# Redesigning a nanobody against a pyrin domain-containing protein

The target is a pyrin domain-containing protein from Poeciliinae.

Target sequence: VGISGEEGREELLLDSLEQLNRDEFQTFKWYLQQHELEGHRSIPTSYLEQAERTKTVSKMIENYTEDVAVTVAVTILKKQQRNDLAQKLSNAHPGDYAIT

Starting nanobody, numbered sequentially along the chain: QVQLQESGGGLVQAGGSLRLSCAASGSTFNIRRTGWYRQAPGKEREFVATITRQGRTYYADSVKGRFTISRDNAKNTVYLQMNSLKPEDTAVYYCAVIRRSERLPYYLDYYWGQGTQVTVSS

In silico complex, binder last:
């Protein structure tokens, strides 16, 4: 129970984004649209402009795939000084069970 | 289909406590988490707390240490214990269940209750 294979990455990402208040969530989206990752396109601004948390999670996974989306979220949370949430997300998605 | 029945709202003085209940019935097997959200007049609906299928809990910073979410699986009921209430906690509180979308992969859908008013007087 609680093994990463039972909780989907979309659920873990949603948990993280819900803990951000309104301003922090807008900041997250701003970092997300600016995010550059080798081998991946940035998410177009128009996809995120009016997106609430569930749509943002869906777009991250579509753009980056499941595991990369989690890594991107951790990176962004650190950039906006929410290391508490970044650590919580990393702990919920431990690498030892990584595939599932 | 899932059905939600909220209760426990009311008027309380600052410093007091209330316990909200959200009883789920119907097709509950696909619920991934249950949460509480609130909307004060003139503000957007905001997250309060959630409990996942696995029992993990998450809280908004504004309520940490004062609110506790818990679940009674035998009754299919999720509770929000609200202690040390402040006037700024005044809002309509909504229970929501979160399920995977049947139409879109990796999309989570909210199903909302009707809301219950919590009013904290100073």
């Amino acid at each position: 129970v609680g093994i990463s294979g039972e909780e989907g990455r979309e659920e873990l990402l949603l948990d993280s984004l819900e803990q951000l208040n309104r301003d922090e969530f807008q900041t997250f989206k701003w970092y997300l649209q600016q995010h550059e990752l080798e081998g991946h396109r940035s998410i177009p601004t128009s996809y995120l402009e009016q997106a609430e948390r569930t749509k943002t999670v869906s777009k991250m996974i579509e753009n980056y795939t499941e595991d990369v989306a989690v890594t991107v979220a951790v990176t962004i949370l650190k950039k906006q000084q929410r290391n508490d949430l970044a650590q919580k997300l990393s702990n919920a998605h431990p690498g030892d069970y990584a595939i599932t | 289909q899932v059905q939600l029945q909220e209760s426990g709202g009311g008027l309380v003085q600052a410093g007091g406590s209330l316990r909200l209940s959200c009883a789920a019935s119907g097709s509950t097997f696909n619920i991934r988490r249950t949460g509480w959200y609130r909307q004060a007049p003139g503000k957007e609906r905001e997250f309060v707390a959630t409990i996942t299928r696995q029992g993990r809990t998450y809280y908004a910073d504004s309520v940490k240490g004062r609110f506790t979410i818990s679940r009674d699986n035998a009754k299919n009921t999720v509770y929000l214990q609200m202690n040390s209430l402040k006037p700024e906690d005044t809002a309509v509180y909504y229970c929501a269940v979160i399920r995977r979308s049947e139409r879109l992969p990796y999309y989570l859908d909210y199903y909302w209750g009707q809301g219950t008013q919590v009013t904290v007087s100073s």

Every structure here, and every gain or loss in binding, comes from computation rather than measurement.

## Step 1: R33P + T52W

How does R33P + T52W change affinity for the target?

Prediction: It probably lowers it sharply.

The binder's Arg33, in CDR1, forms salt bridges with the target's Glu7, Glu11 and Asp15. Proline cannot pair with these acids, and tryptophan adds bulk where CDR2's Thr52 only grazes the target. Either could explain why the variant finds no reliable binding position. The starting design remains the parent.

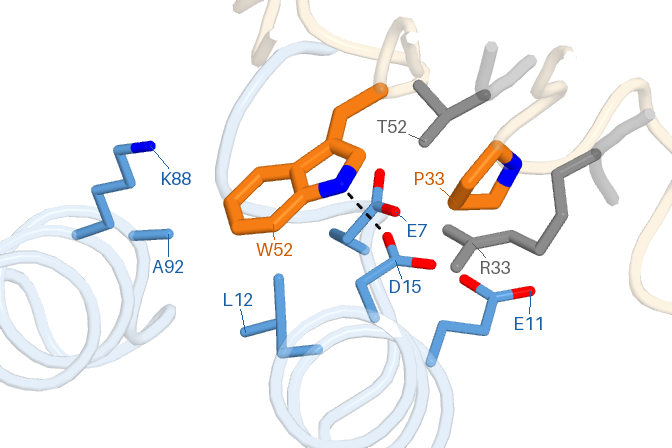
R33P and T52W near target Glu7, Glu11 and Asp15, with old side chains gray, new ones orange and target residues blue. In every panel, a dashed line is a polar contact in that particular model; some don't hold up in repeat predictions, and the text doesn't count them.

## Step 2: T50N + Y107E

Does T50N + Y107E hurt binding?

Prediction: No, it helps.

In CDR2, Asn50 brushes the target's Asp15 and Glu18. In CDR3, Glu107 gives up tyrosine's packing against the target's Lys55 and Ser58, though an acid plausibly suits the lysine's neighborhood. The binder's Ile98 gains packing on target Leu14, while other contacts come and go. No single cause stands out, and both replacements enter the parent.

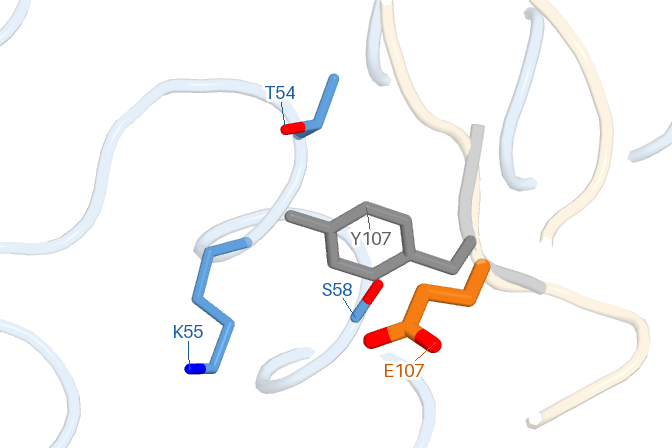
Y107E beside target Thr54, Lys55 and Ser58.

## Step 3: R33G + E107W

In which direction does R33G + E107W push binding?

Prediction: Steeply downward.

Glycine removes Arg33's salt bridges to the target's Glu7 and Asp15, while tryptophan puts a large ring near target Ser58. The complex becomes uncertain. Lost charge pairing is a likely contributor, and the parent stays.

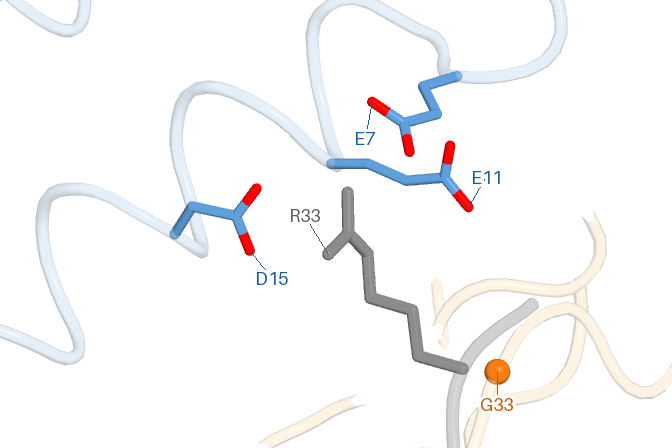
R33G, overlaid on the parent's pose, near target Glu7, Glu11 and Asp15.

## Step 4: R33F + I98Y

Could R33F + I98Y give the binder a tighter hold?

Prediction: No, a much looser one.

Phenylalanine offers the target's acids bulk without charge, and tyrosine may crowd target Leu14, where CDR3's Ile98 packs. No dependable binding mode emerges, and neither replacement is kept.

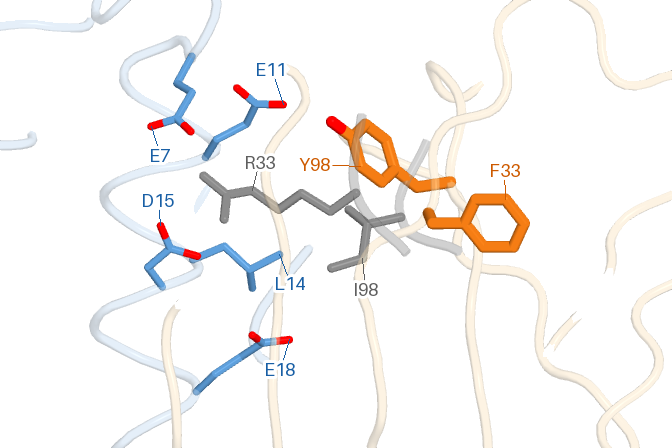
R33F and I98Y, overlaid on the parent's pose, near target Glu7, Leu14 and Asp15.

## Step 5: N50T + Q54K

Is N50T + Q54K an upgrade or a downgrade for binding?

Prediction: A major downgrade.

This restores the original Thr50 and replaces CDR2's Gln54, which hydrogen-bonds to the target's Glu6. Lysine looks reasonable beside an acid, yet the variant cannot be placed reliably. The old contacts do not explain so large a drop. The parent stands.

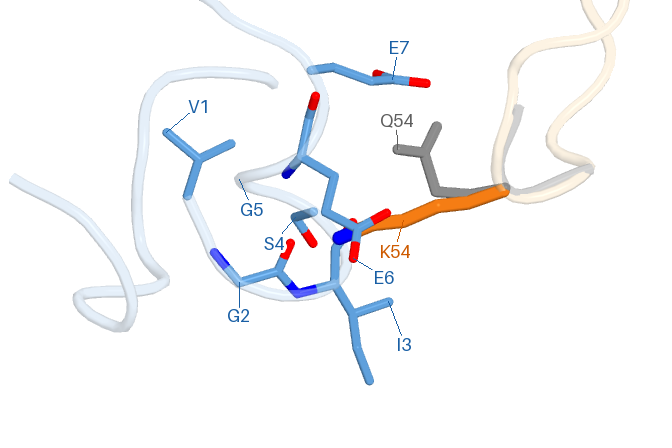
Q54K, overlaid on the parent's pose, beside target Gly5, Glu6 and Glu7.

## Step 6: Y58N + R103T

What does Y58N + R103T mean for binding?

Prediction: Improvement.

In CDR2, Tyr58 hydrogen-bonds to the target's Glu7, whereas the shorter Asn58 bonds to Asp15. The binder's Thr52 gains packing on Glu7 as Arg33 loses its salt bridge there. CDR3 position 103 makes no lasting contact either way, so Asn58 is the likelier contributor, though it is not tested alone. Both carry forward.

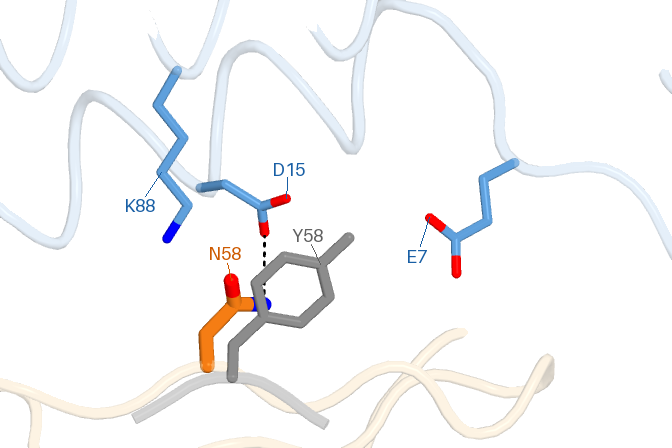
Y58N among target Glu7, Asp15 and Lys88.

## Step 7: Q54L + Y110R

What does Q54L + Y110R do to affinity?

Prediction: It probably reduces it greatly.

Leu54 packs against the target but cannot keep glutamine's hydrogen bond to the target's Gly5 backbone. In CDR3, Arg110 forms a salt bridge with target Glu18, replacing tyrosine's hydrogen bond there and its packing on Thr54. The binder's Arg32 also loses a backbone hydrogen bond to target Glu6. The new charge pair apparently cannot offset these losses, so the parent stays.

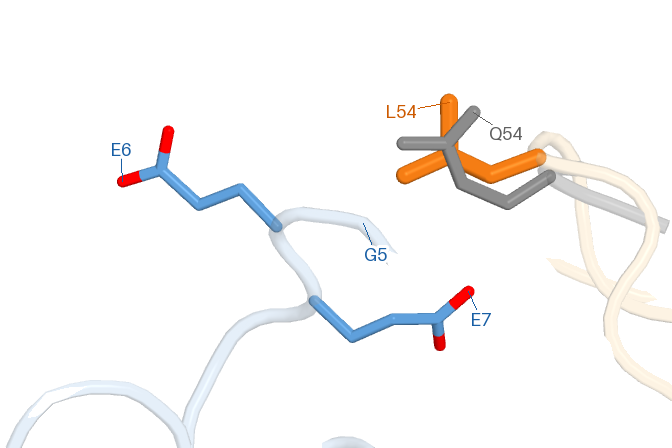
Q54L beside target Gly5, Glu6 and Glu7.

## Step 8: Q54R + D109Y

Does Q54R + D109Y harm binding?

Prediction: No, binding is essentially unchanged.

Arg54 preserves the hydrogen bond to the target's Gly5 backbone, and CDR3 position 109 makes no stable contact either way. The binder's Arg33 regains its salt bridge to target Glu7, but backbone hydrogen bonds elsewhere disappear. The trade looks even, and the parent is retained.

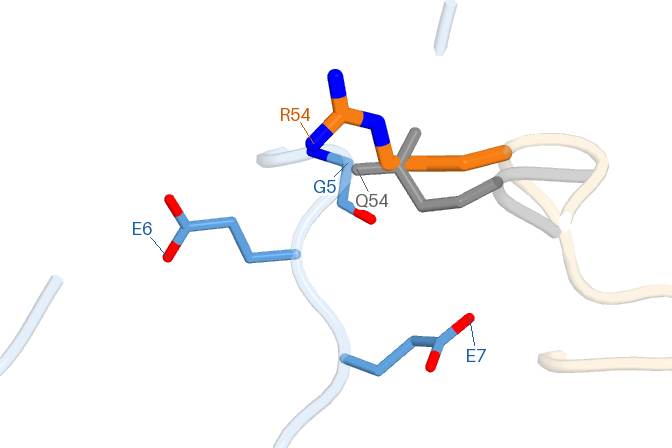
Q54R beside target Gly5, Glu6 and Glu7.

## Step 9: N50T + R56L + Y106S + E107S

Which way does N50T + R56L + Y106S + E107S move binding?

Prediction: Far downward.

Serine is too small to reproduce Tyr106's packing on the target's Glu10, Ser58 and Ile61. Ser107 loses the salt bridge that Glu107 makes with target Lys55 in this parent. CDR2's Leu56 trades salt bridges to target Glu7 and Asp15 for packing on Ile3, while Thr50 changes little locally. The thinner CDR3 contact may matter, but blame cannot be separated. Nothing is kept.

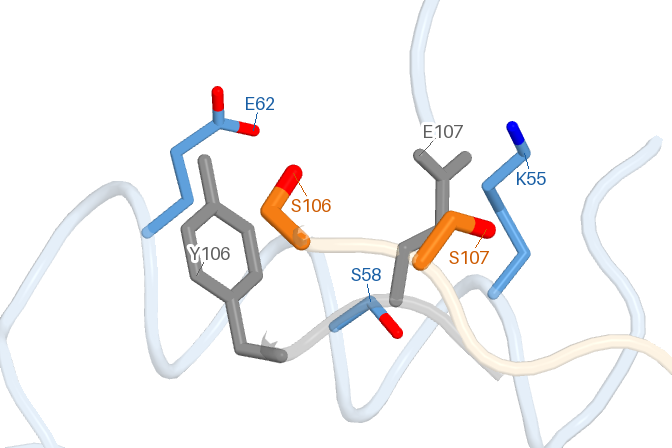
Y106S and E107S near target Lys55, Ser58 and Glu62, with the old binder overlaid on the new pose.

## Step 10: R56H + E107H

Could R56H + E107H tighten the binder's hold?

Prediction: No, the hold stays similar.

Both positions exchange salt bridges for hydrogen bonds, His56 to the target's Glu7 and His107 to its Ser58. This suggests neither charge is essential. The parent is unchanged.

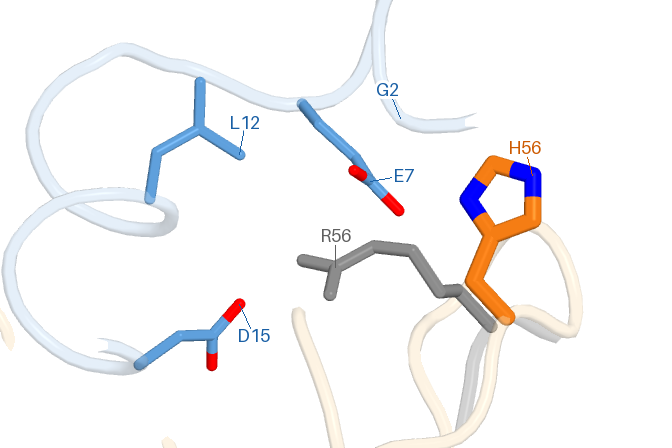
R56H near target Glu7, Leu12 and Asp15.

## Step 11: R53S + R56G + E102P + L104I

For binding, is R53S + R56G + E102P + L104I an upgrade or a downgrade?

Prediction: An upgrade.

Gly56 abandons the salt bridges to the target's Glu7 and Asp15, and nearby Ser53 only skims Glu7. CDR3 positions 102 and 104 have no persistent contact before or after.

The gains appear elsewhere: Arg33 pairs with target Glu7 at the expense of Glu11, Asn50 hydrogen-bonds to target Asp15, and Thr57's backbone bonds to target Lys88. Smaller CDR2 side chains may let their neighbors settle closer, and proline may stiffen CDR3. All four join the parent.

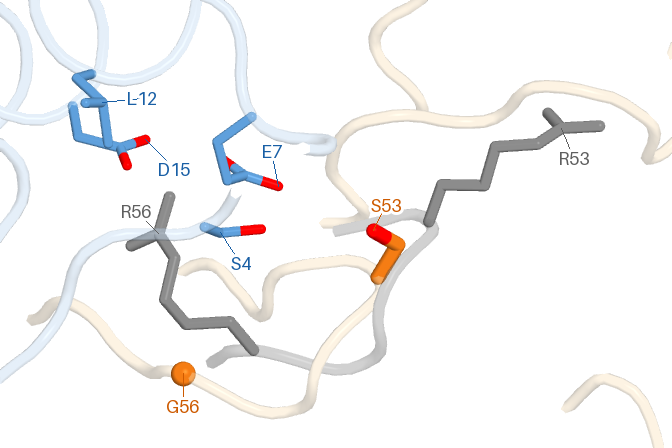
R53S and R56G near target Ser4, Glu7 and Asp15.

## Step 12: R33I + N58S + E107F + Y110L

What verdict describes the effect of R33I + N58S + E107F + Y110L on binding?

Prediction: Decline, and a severe one.

Hydrophobic side chains displace Arg33, Glu107 and Tyr110, all of which bond to charged target residues. Serine also shortens Asn58, which now hydrogen-bonds to the target's Asp15, Gln19 and Lys88. With so much polar contact at stake, the lack of a trustworthy complex is unsurprising. The parent stays.

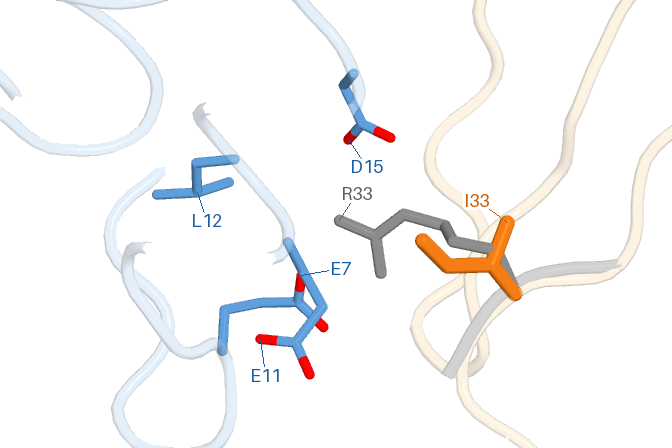
R33I, overlaid on the parent's pose, near target Glu7, Glu11 and Asp15.

## Step 13: I98T + R100I + Y106I + Y110R

How does I98T + R100I + Y106I + Y110R affect affinity?

Prediction: It probably cuts it drastically.

All four lie in CDR3. Isoleucine cannot make Arg100's salt bridges to the target's Glu10 and Glu11. The other replacements alter side chains that pack on target Leu14, Ile61 and Thr54. The binder's placement becomes doubtful, plausibly through combined losses of charge and shape, and none is kept.

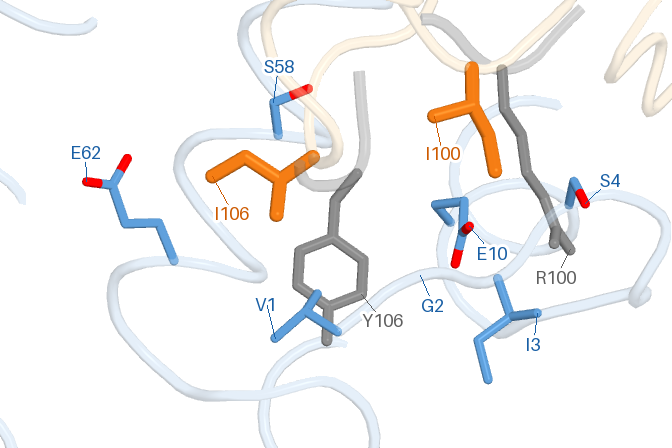
R100I and Y106I with target Glu10, Ser58 and Glu62.

## Step 14: R33S + T52S + N58H + Y106N

Does R33S + T52S + N58H + Y106N weaken binding?

Prediction: Yes, badly.

Serine lacks Arg33's charge and reach, and asparagine lacks the ring that Tyr106 lays on the target's Glu10, Ile61 and Glu66. His58 may disturb asparagine's hydrogen bonds, while Thr52 has little contact to lose. No convincing complex forms, suggesting polarity alone is not enough. The parent stands.

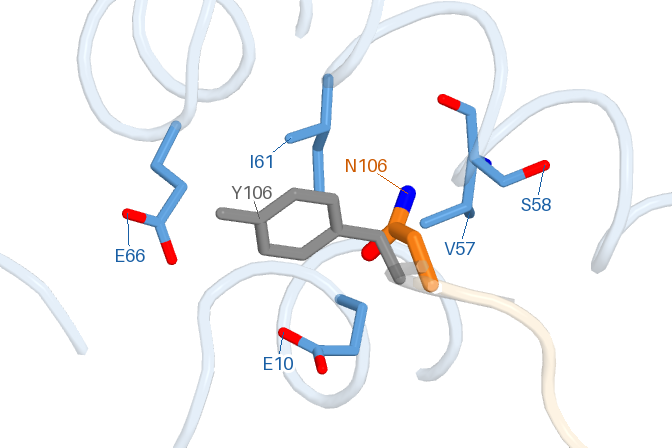
Y106N, overlaid on the parent's pose, near target Glu10, Ile61 and Glu66.

## Step 15: R33Y + N50I + Y59I + R100L

In which direction does R33Y + N50I + Y59I + R100L shift binding?

Prediction: Strongly downward.

Two arginines facing the target's acids become neutral, and isoleucine cannot make Asn50's hydrogen bond to target Asp15. CDR2's Tyr59 only brushes target Gln19. The binding position is unresolved, probably because those acids lose their partners. The parent is retained.

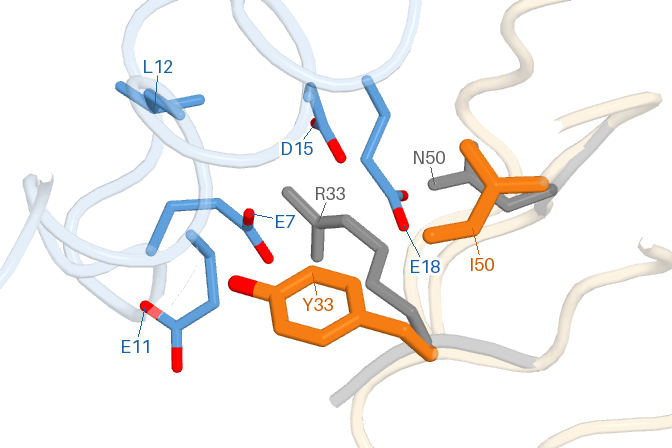
R33Y and N50I, overlaid on the parent's pose, near target Glu7, Glu11 and Asp15.

## Step 16: N58F + L108Q

Could N58F + L108Q give the binder a firmer grip?

Prediction: No, a far weaker one.

Phenylalanine cannot reproduce Asn58's hydrogen bonds. Glutamine makes the opposite swap in CDR3, putting a polar group where Leu108 packs on the target's Glu10, Glu11 and Leu14. Either mismatch could explain the absence of a credible complex, and neither is kept.

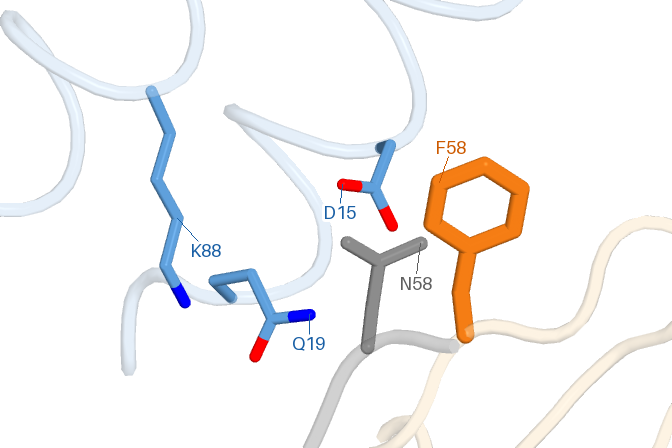
N58F near target Asp15, Gln19 and Lys88.

## The best design

The step 11 variant is best overall, with predicted binding far better than the start and a confidently modelled interface. It carries T50N + R53S + R56G + Y58N + E102P + R103T + L104I + Y107E.

Final sequence: QVQLQESGGGLVQAGGSLRLSCAASGSTFNIRRTGWYRQAPGKEREFVANITSQGGTNYADSVKGRFTISRDNAKNTVYLQMNSLKPEDTAVYYCAVIRRSPTIPYELDYYWGQGTQVTVSS

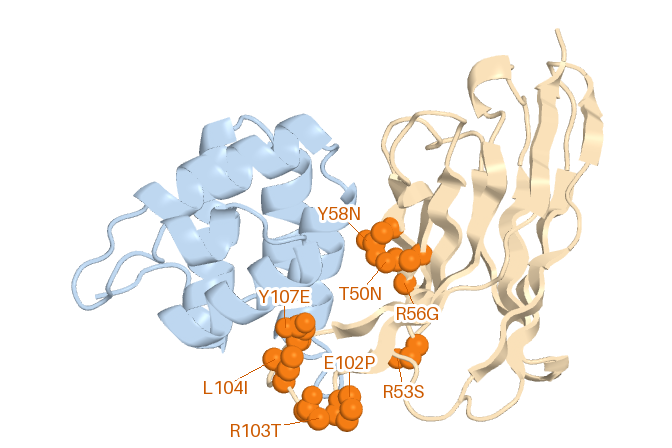
The final complex, with the target pale blue, the binder pale orange and changed side chains as orange spheres.

## What this target wants

The predictions favor arginines at binder positions 32, 33 and 100, facing the target's acidic Glu7, Glu10, Glu11 and Asp15. Every variant lacking Arg33 fares far worse, though each carries other replacements too. More positive charge is not automatically better: the best design sheds three arginines.

In CDR2, they favor compact hydrogen-bonding side chains, with Asn50 and Asn58 meeting target Asp15, and Asn58 also reaching Gln19 and Lys88. Positions 53 and 56 can be small.

In CDR3, they favor hydrophobic Ile98 and Leu108 against target Leu14, aromatic Tyr106 against Ile61, and Tyr110 bonded to Glu18. Glu107 complements target Lys55, though histidine appears tolerated. The framework's Tyr37, Phe47 and Asp61, never varied, contact target Glu18, Gln19 and Arg82.

The modelled outcomes argue against neutralizing Arg33 or Arg100, shrinking Tyr106, replacing Tyr110, or putting hydrophobic groups in place of the asparagines. Because replacements always come in combination, these are patterns rather than isolated effects.